Designing a minibinder for a bacterial putative zinc protease

The target is a bacterial putative ATP-dependent zinc protease domain-containing protein.

Target sequence: MSASECIGWREWARLPELGIDAIKVKVDTGARTSALHAFEVKTFMQDGREWVRFRIHPLQNNTELECECVCPVLDRRQVSDSGGHREERVVIQADIEMGGRRWPIEITLTDRETMKFRMLLGRTAMKGLHVDPQASFLLGGNQRESL

Starting binder sequence: SKKKIKKLVKLLKKELKENPNITAREAIEFMFRSADEFLGDSKPDEFLFYQINDFLDNVYDKKADTITAKEFLKLFVKYMKKLKKEYKKFLKSQ

Structure prediction before any mutation:
């Protein structure tokens, strides 16, 4: 079975390097860079390199599962949200896994008070993918099976 | 908030009337998109979105290929009545 090149407007994904085994992503073609809803985002210097520590609740409507992540800072970027408020976001690089494919993406960390989807998939994460705006979970149901 | 609950029910009824051959799977997907569009970033709206999303996901996975769109409408209306009551409790707990 060849990997699908078409995804729905929302899909299940994994972020293995971050310890995230299941996260629901929404496709956001209006954004260049993907976004992950994180809290307690704190940067620190270690051995001349900048790192970020942050926490996430990867499952919607579930605060029991919490992941703590530590990884290098890739970049810092000023972004505008939907209300026109500018904020500085830390950018990381991590692999995303969807439908048996795994590839690196850039992810901004946002600590907005609410975010209906815990992760938004931006345009740079979608190279070689097509989106069906009328379909959900083309790559699997509520839980992704390992391939 | 409770206006949005009523609007979502009305949207589904309208969609079924305008598209009489719609499948349950298509109607459920329509409601995923409608909930995402009409519910915003407030704490009350986040509560509603998560609850509606969980319900729709469950029906999508377990029943979408075995029920009609009209049967889905009945399930949705019943659920949304229950959700309205739970929403009032949520607001009091805030």
């Amino acid at each position: 079975m060849s990997a699908s090149e078409c995804i729905g407007w929302r899909e299940w994904a994994r972020l293995p390097e971050l310890g995230i085994d299941a996260i629901k992503v929404k496709v956001d073609t209006g954004a260049r860079t993907s976004a992950l809803h994180a809290f307690e985002v704190k940067t620190f210097m270690q051995d001349g390199r900048e790192w970020v520590r942050f926490r996430i609740h990867p499952l919607q409507n579930n605060t029991e599962l919490e992941c703590e992540c530590v990884c290098p800072v890739l970049d810092r970027r000023q972004v505008s949200d939907s209300g026109g408020h500018r904020e500085e976001r830390v950018v990381i690089q991590a692999d995303i896994e969807m439908g048996g494919r795994r590839w690196p993406i850039e992810i901004t960390l946002t600590d907005r008070e609410t975010m209906k989807f815990r992760m938004l998939l931006g345009r740079t994460a979608m190279k070689g993918l097509h989106v069906d705006p009328q379909a959900s979970f083309l790559l699997g149901g509520n839980q992704r099976e390992s391939l | 908030s409770k206006k949005k609950i009523k609007k979502l029910v009305k949207l589904l009824k309208k969609e079924l009337k305008e598209n009489p051959n719609i499948t349950a799977r298509e109607a459920i997907e329509f409601m995923f998109r409608s909930a995402d569009e009409f519910l915003g970033d407030s704490k009350p709206d986040e509560f509603l979105f998560y609850q509606i999303n969980d319900f729709l996901d469950n029906v999508y996975d377990k029943k979408a290929d075995t029920i009609t769109a009209k049967e889905f409408l009945k399930l949705f209306v019943k659920y949304m009545k229950k959700l309205k009551k739970e929403y009032k409790k949520f607001l009091k707990s805030q």

Every structure and binding outcome here is a prediction from modeled complexes of binder and target, not a measurement.

1. Would the F32Y variant be preferred over the starting sequence, our first working design, for engaging the target? Result: No; the two are predicted to bind about equally well. In the binder's second helix, Phe32 rests against target Arg10. Tyrosine keeps that contact and adds a hydrogen bond to the same arginine, but the extra bond brings no evident advantage, and the working design keeps phenylalanine.

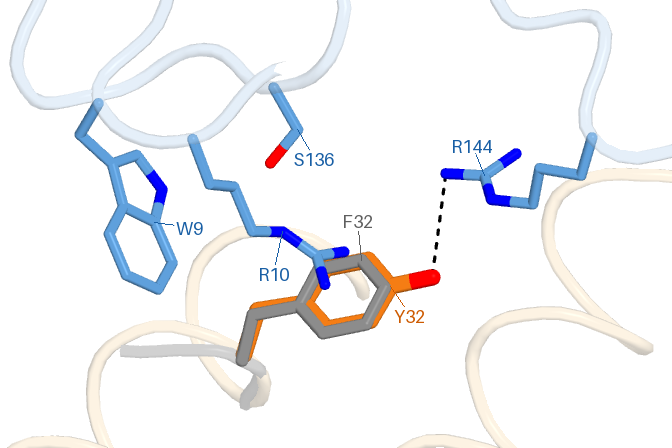
F32Y is shown with the old side chain in gray, the new one in orange, and target Trp9, Arg10, Ser136 and Arg144 in blue. Each close-up shows one of several predicted models, with close polar atoms joined by dashes; the text goes by what most predictions agree on, which may be fewer bonds.

2. Would you expect Y50Q to help this binder engage the target? Result: No, it is predicted to hinder engagement. Tyr50, in the binder's third helix, lies against target Gln60, Asn61 and Lys116 and hydrogen bonds to target Arg118 and the Met115 backbone. The variant cannot be placed reliably on the target, so its contacts are unknown. Glutamine can form hydrogen bonds too, but probably lacks the reach and broad surface needed here.

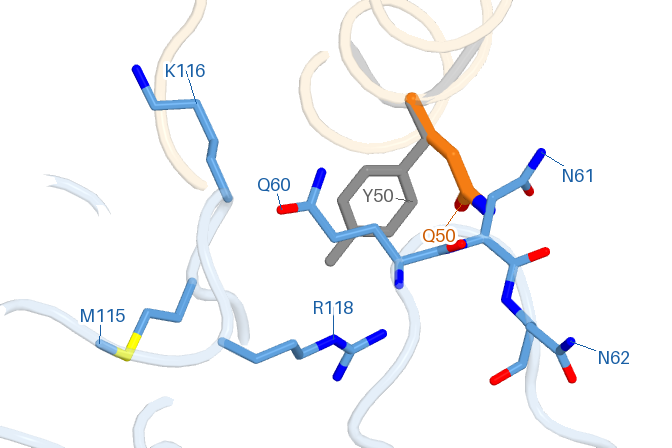
Y50Q is laid onto the earlier design's pose, near target Gln60, Asn61, Met115, Lys116 and Arg118.

3. Which better describes the E29L variant: a stronger binder than the working design, or a weaker one? Result: A weaker one, by prediction. Glu29, in the binder's second helix, hydrogen bonds to target Trp9 and Ser136 while touching Gln134 and Ala135. The variant's position on the target is uncertain, but a leucine side chain cannot accept hydrogen bonds, which is a likely reason for the decline.

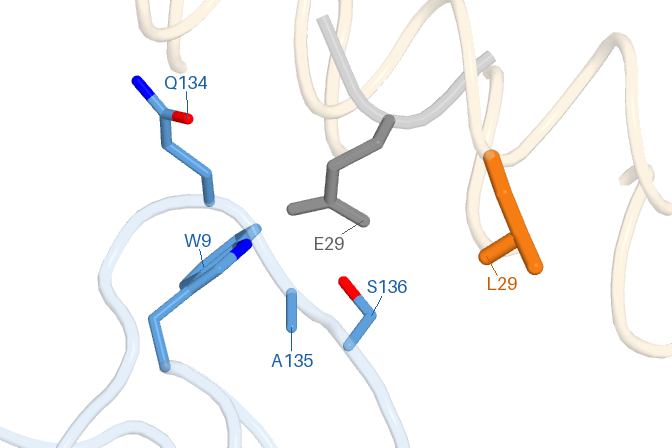
E29L is shown with target Trp9, Gln134, Ala135 and Ser136.

4. Does the F32Q/D36S variant retain, exceed, or fall short of the binding of the working design? Result: It is predicted to fall short. The mutations remove the binder's ring from beside target Arg10 and a negative charge one helical turn along. Binder Asp36 forms salt bridges with target Lys26 and Lys116, touches Trp9, and has a backbone hydrogen bond with Lys116. Neutral serine cannot replace the salt bridges, but with no dependable model of the complex and two simultaneous mutations, neither can be blamed alone.

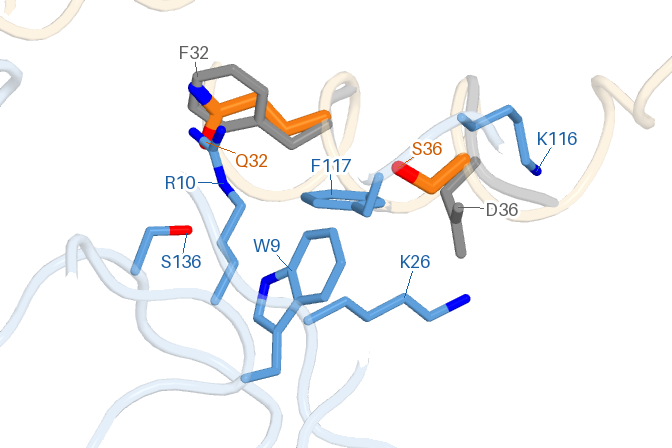
F32Q/D36S is laid onto the earlier design's pose, near target Trp9, Arg10, Lys26 and Lys116.

5. Would the L39V variant be preferred over the working design for engaging the target? Result: No, the working design is predicted to bind far better. Leu39 sits in the loop between the binder's second and third helices and makes a backbone hydrogen bond with target Lys116. That contact does not explain so large a loss, and the variant has no trustworthy placement. Valine branches close to the backbone and might alter the loop's shape.

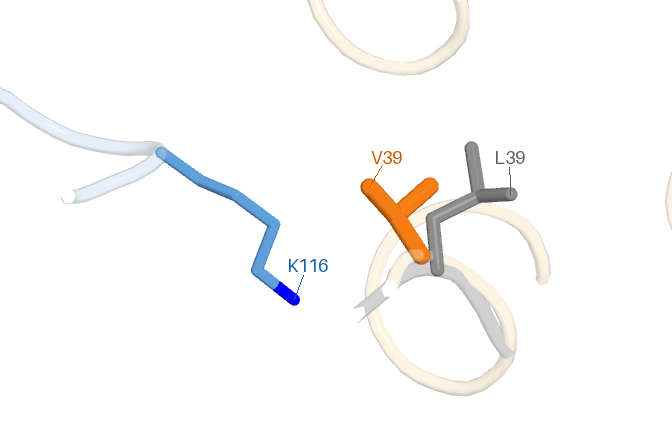
L39V is laid onto the earlier design's pose, beside target Lys116.

6. Would you expect D54T to help this binder engage the target? Result: No, the prediction is for poorer engagement. Asp54, in the binder's third helix, hydrogen bonds to target Asn61. How the variant would sit is unclear. Threonine may fail to reproduce that bond, or its branched side chain may fit this part of the helix poorly.

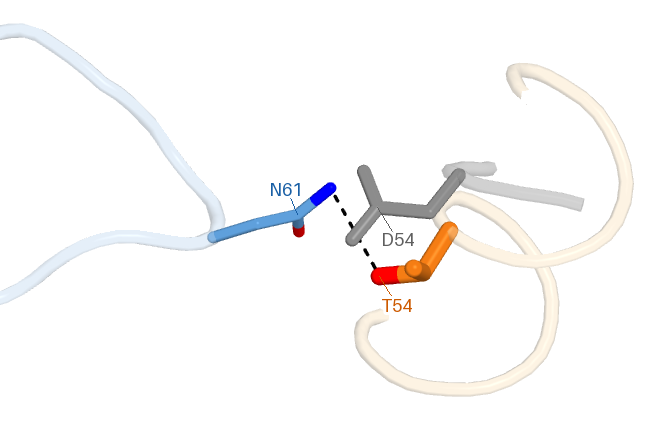
D54T is shown with target Asn61.

7. Is the E29D/F49E variant a stronger binder than the working design, or a weaker one? Result: A weaker one, as modeled, with no well-defined bound position. Aspartate keeps the charge of binder Glu29 but has less reach toward target Trp9 and Ser136. In the binder's third helix, Phe49 lies against target Lys116 and Phe117, and glutamate replaces its nonpolar ring with a charge. Either mutation, or both, could be responsible.

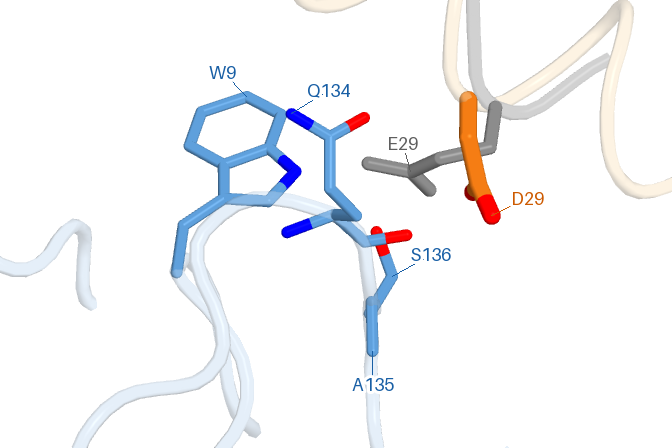
E29D is laid onto the earlier design's pose, near target Trp9, Gln134, Ala135 and Ser136.

8. Does the D57V variant retain, exceed, or fall short of the working design's binding? Result: Its predicted binding falls far short. Asp57, in the binder's third helix, forms salt bridges with Arg10 and Lys24 on the target's strands. The variant yields no convincing complex. Valine cannot pair with these positive side chains, so lost charge complementarity is a plausible cause.

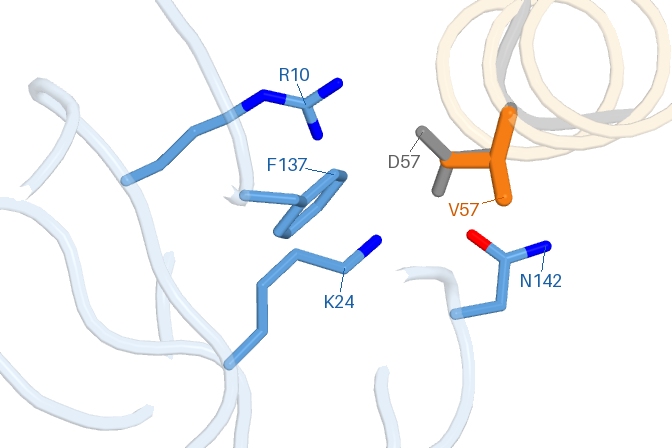
D57V is laid onto the earlier design's pose, near target Arg10, Lys24, Phe137 and Asn142.

9. Would the E29N/S42D variant be preferred over the working design? Result: No, the working design is expected to bind far better. Asparagine is shorter than binder Glu29 and uncharged, so it may not sustain the hydrogen bonds to target Trp9 and Ser136. Binder Ser42 only grazes target Thr114, though a new charge there could disturb the binder's loop. The modeled arrangement is unreliable, and the effects cannot be separated.

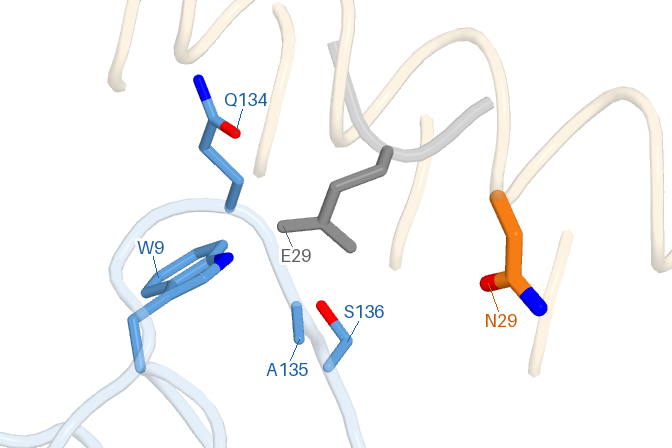
E29N is shown with target Trp9, Gln134, Ala135 and Ser136.

10. Would you expect D61Q to help this binder engage the target? Result: No, it is predicted to hinder engagement. Asp61, in the binder's third helix, only brushes target Asn142, and the glutamine variant cannot be positioned with confidence. The contacts do not explain this loss. The starting sequence remains the working design.

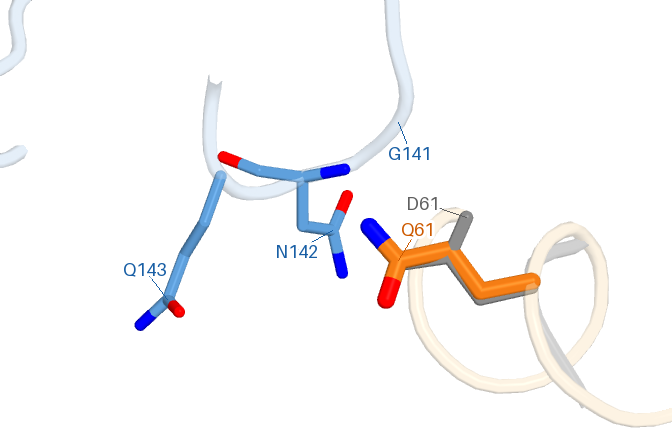
D61Q is laid onto the earlier design's pose, near target Gly141, Asn142 and Gln143.

11. Which better describes the N53D variant: a stronger binder than the working design, or a weaker one? Result: A stronger binder, by prediction. Asn53, in the binder's third helix, makes only glancing contact with target Arg10, Lys24 and Gln60. Aspartate has nearly the same shape but is negative, and it forms salt bridges with Arg10 and Lys24 and a hydrogen bond to Gln60. Matching this positive patch appears to outweigh the loss of the hydrogen bond between binder Asp54 and target Asn61. N53D joins the working design.

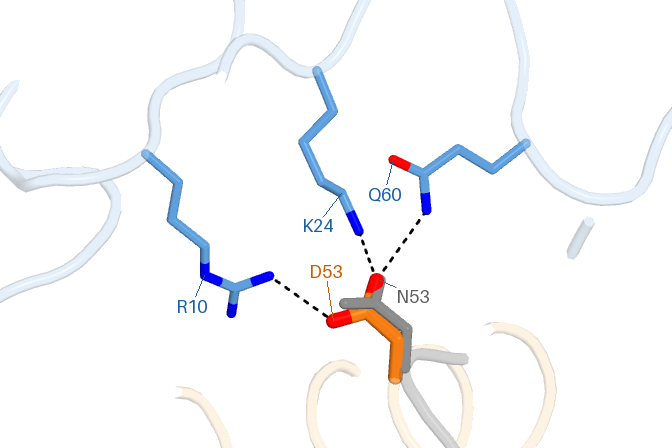
N53D is shown with target Arg10, Lys24 and Gln60.

12. Does the D57G variant retain, exceed, or fall short of the binding of the new working design? Result: It falls short in the prediction. Glycine gives up the salt bridges from binder Asp57 to target Arg10 and Lys24 and makes no lasting contact of its own. Binder Lys43 also loses touch with target Thr114, and binder Asp53 loses its hydrogen bond to target Gln60. Asp53 apparently does not make Asp57 redundant, although flexible glycine may also loosen the helix. Asp57 stays.

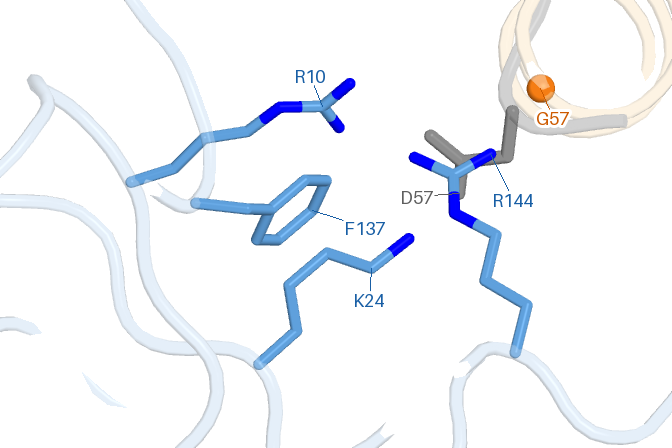
D57G is shown with target Arg10, Lys24, Phe137 and Arg144.

13. Would the D61F variant be preferred over the working design for engaging the target? Result: Yes, it is predicted to bind better. In the working design, binder Asp61 scarcely reaches target Arg144, whereas phenylalanine settles against Phe137 and Gly141 in a target loop. Binder Asp57 and Tyr60 also gain contact with target Phe137, and binder Phe32 with target Ser136. Since glutamine here fares worse in design 10, the benefit probably comes from the ring's nonpolar surface more than from removing the charge. D61F is carried forward.

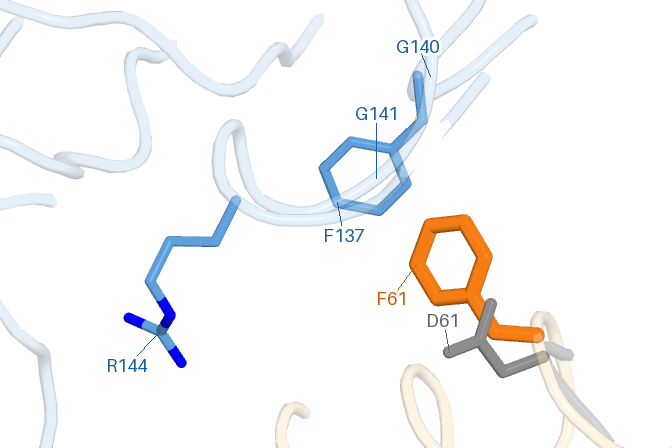
D61F is shown with target Phe137, Gly140, Gly141 and Arg144.

14. Would you expect F32Y/E46L to help this binder engage the target? Result: Yes, the prediction is that it helps. Binder Tyr32 keeps the ring's contacts with target Arg10 and Ser136 and adds Phe137. In the binder's third helix, Leu46 still touches target Thr114, but trades glutamate's hydrogen bond to the Met115 backbone for packing against Lys116. Elsewhere, binder Asp41 loses its backbone hydrogen bond with target Thr114, binder Asp53 its hydrogen bond to target Gln60, and binder Asp57 its salt bridge with target Arg10. The added packing may outweigh these losses. F32Y alone is neutral in design 1, but its surroundings have since changed, so neither mutation can take sole credit. Both enter the working design.

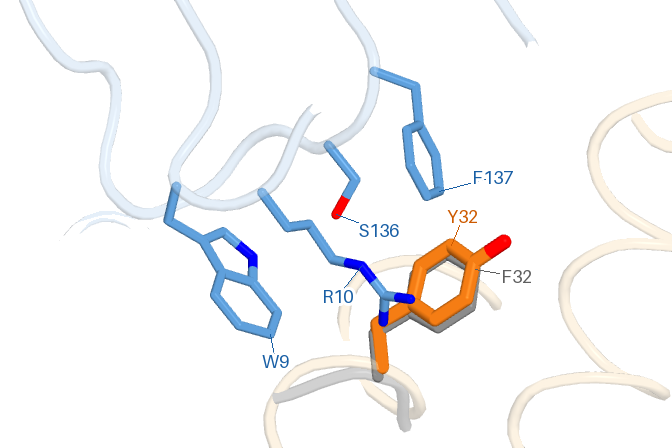
F32Y is shown with target Trp9, Arg10, Ser136 and Phe137.

15. Is the F49L variant a stronger binder than the working design, or a weaker one? Result: A far weaker one, as computed. Binder Phe49 spans target Lys116 and Phe117, while leucine reaches only Lys116. Binder Tyr50 also loses its packing against that lysine, and binder Asp53 its salt bridge with target Lys24. Being nonpolar seems insufficient here: the larger aromatic ring probably helps seat the neighboring residues as well. Phe49 stays.

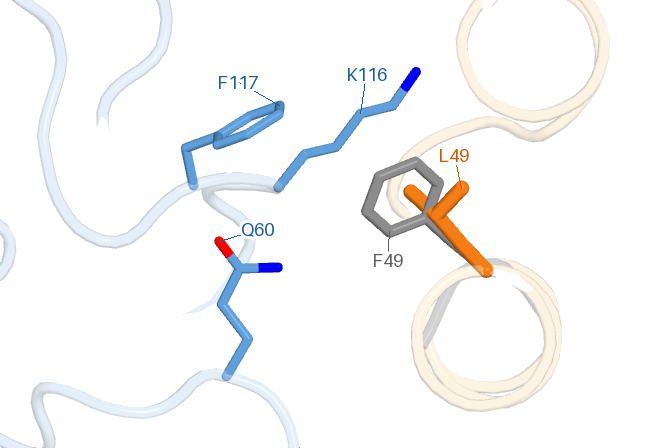
F49L is shown with target Gln60, Lys116 and Phe117.

16. Does the G40Q/F61Y variant retain, exceed, or fall short of the working design's binding? Result: It is predicted to fall far short. Binder Phe61 now lies against target Phe137, Gly140, Gly141 and Leu147. Tyrosine leaves these partners, hydrogen bonding to target Trp12 and touching Asn142 instead. Target Ser136 also loses its contact with binder Tyr32 and its backbone hydrogen bond with binder Tyr60. In the binder's loop, position 40 only skims target Lys116 as either glycine or glutamine. The new hydroxyl may draw the ring out of place, but replacing glycine could also strain the loop, so the cause is unresolved. Neither mutation is kept.

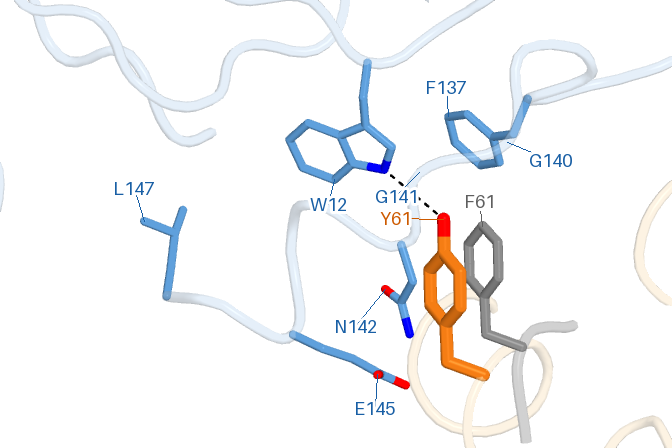
F61Y is shown with target Trp12, Phe137, Gly140, Gly141, Asn142 and Leu147.

The best design overall is design 14, which carries F32Y/E46L/N53D/D61F and is predicted to bind far better than the starting sequence, in a confidently modeled complex.

Final binder sequence: SKKKIKKLVKLLKKELKENPNITAREAIEFMYRSADEFLGDSKPDLFLFYQIDDFLDNVYFKKADTITAKEFLKLFVKYMKKLKKEYKKFLKSQ

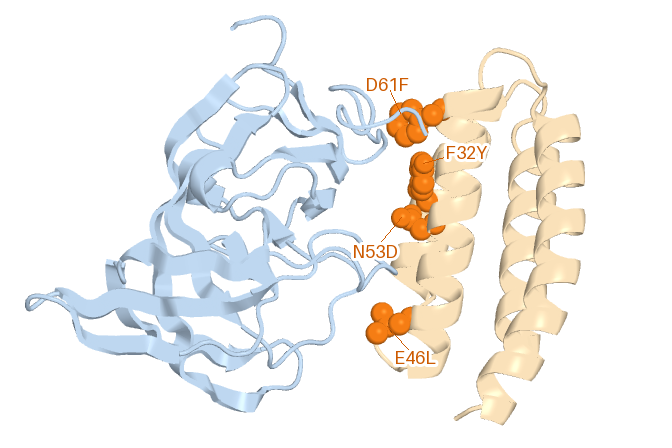
The whole final complex is shown with the target in pale blue, the binder in pale orange, and the side chains changed by F32Y/E46L/N53D/D61F as orange spheres.

Against this target, the predictions favor negative side chains facing its positive ones: binder Asp53 and Asp57 at the patch formed by target Arg10 and Lys24, and binder Asp36 at target Lys26 and Lys116. They also favor glutamate at binder position 29, long enough to hydrogen bond to target Trp9 and Ser136.

Around those charges, the predictions favor aromatic rings: binder Phe49 against target Lys116 and Phe117, binder Tyr50 bonding to target Met115 and Arg118, and binder Phe61 against the target loop that includes Phe137. The binder's Tyr32 and Leu46 are supported as a pair, and its Asp36 is likewise varied only alongside another mutation.

The predictions argue against removing the binder's acids at 29, 54 and 57, or its rings at 49 and 50. They also favor leaving the binder loop around Leu39 and Gly40 alone, though only L39V tests it in isolation. Even substitutions that look conservative deserve caution, since L39V and F49L each bring a large drop in predicted binding.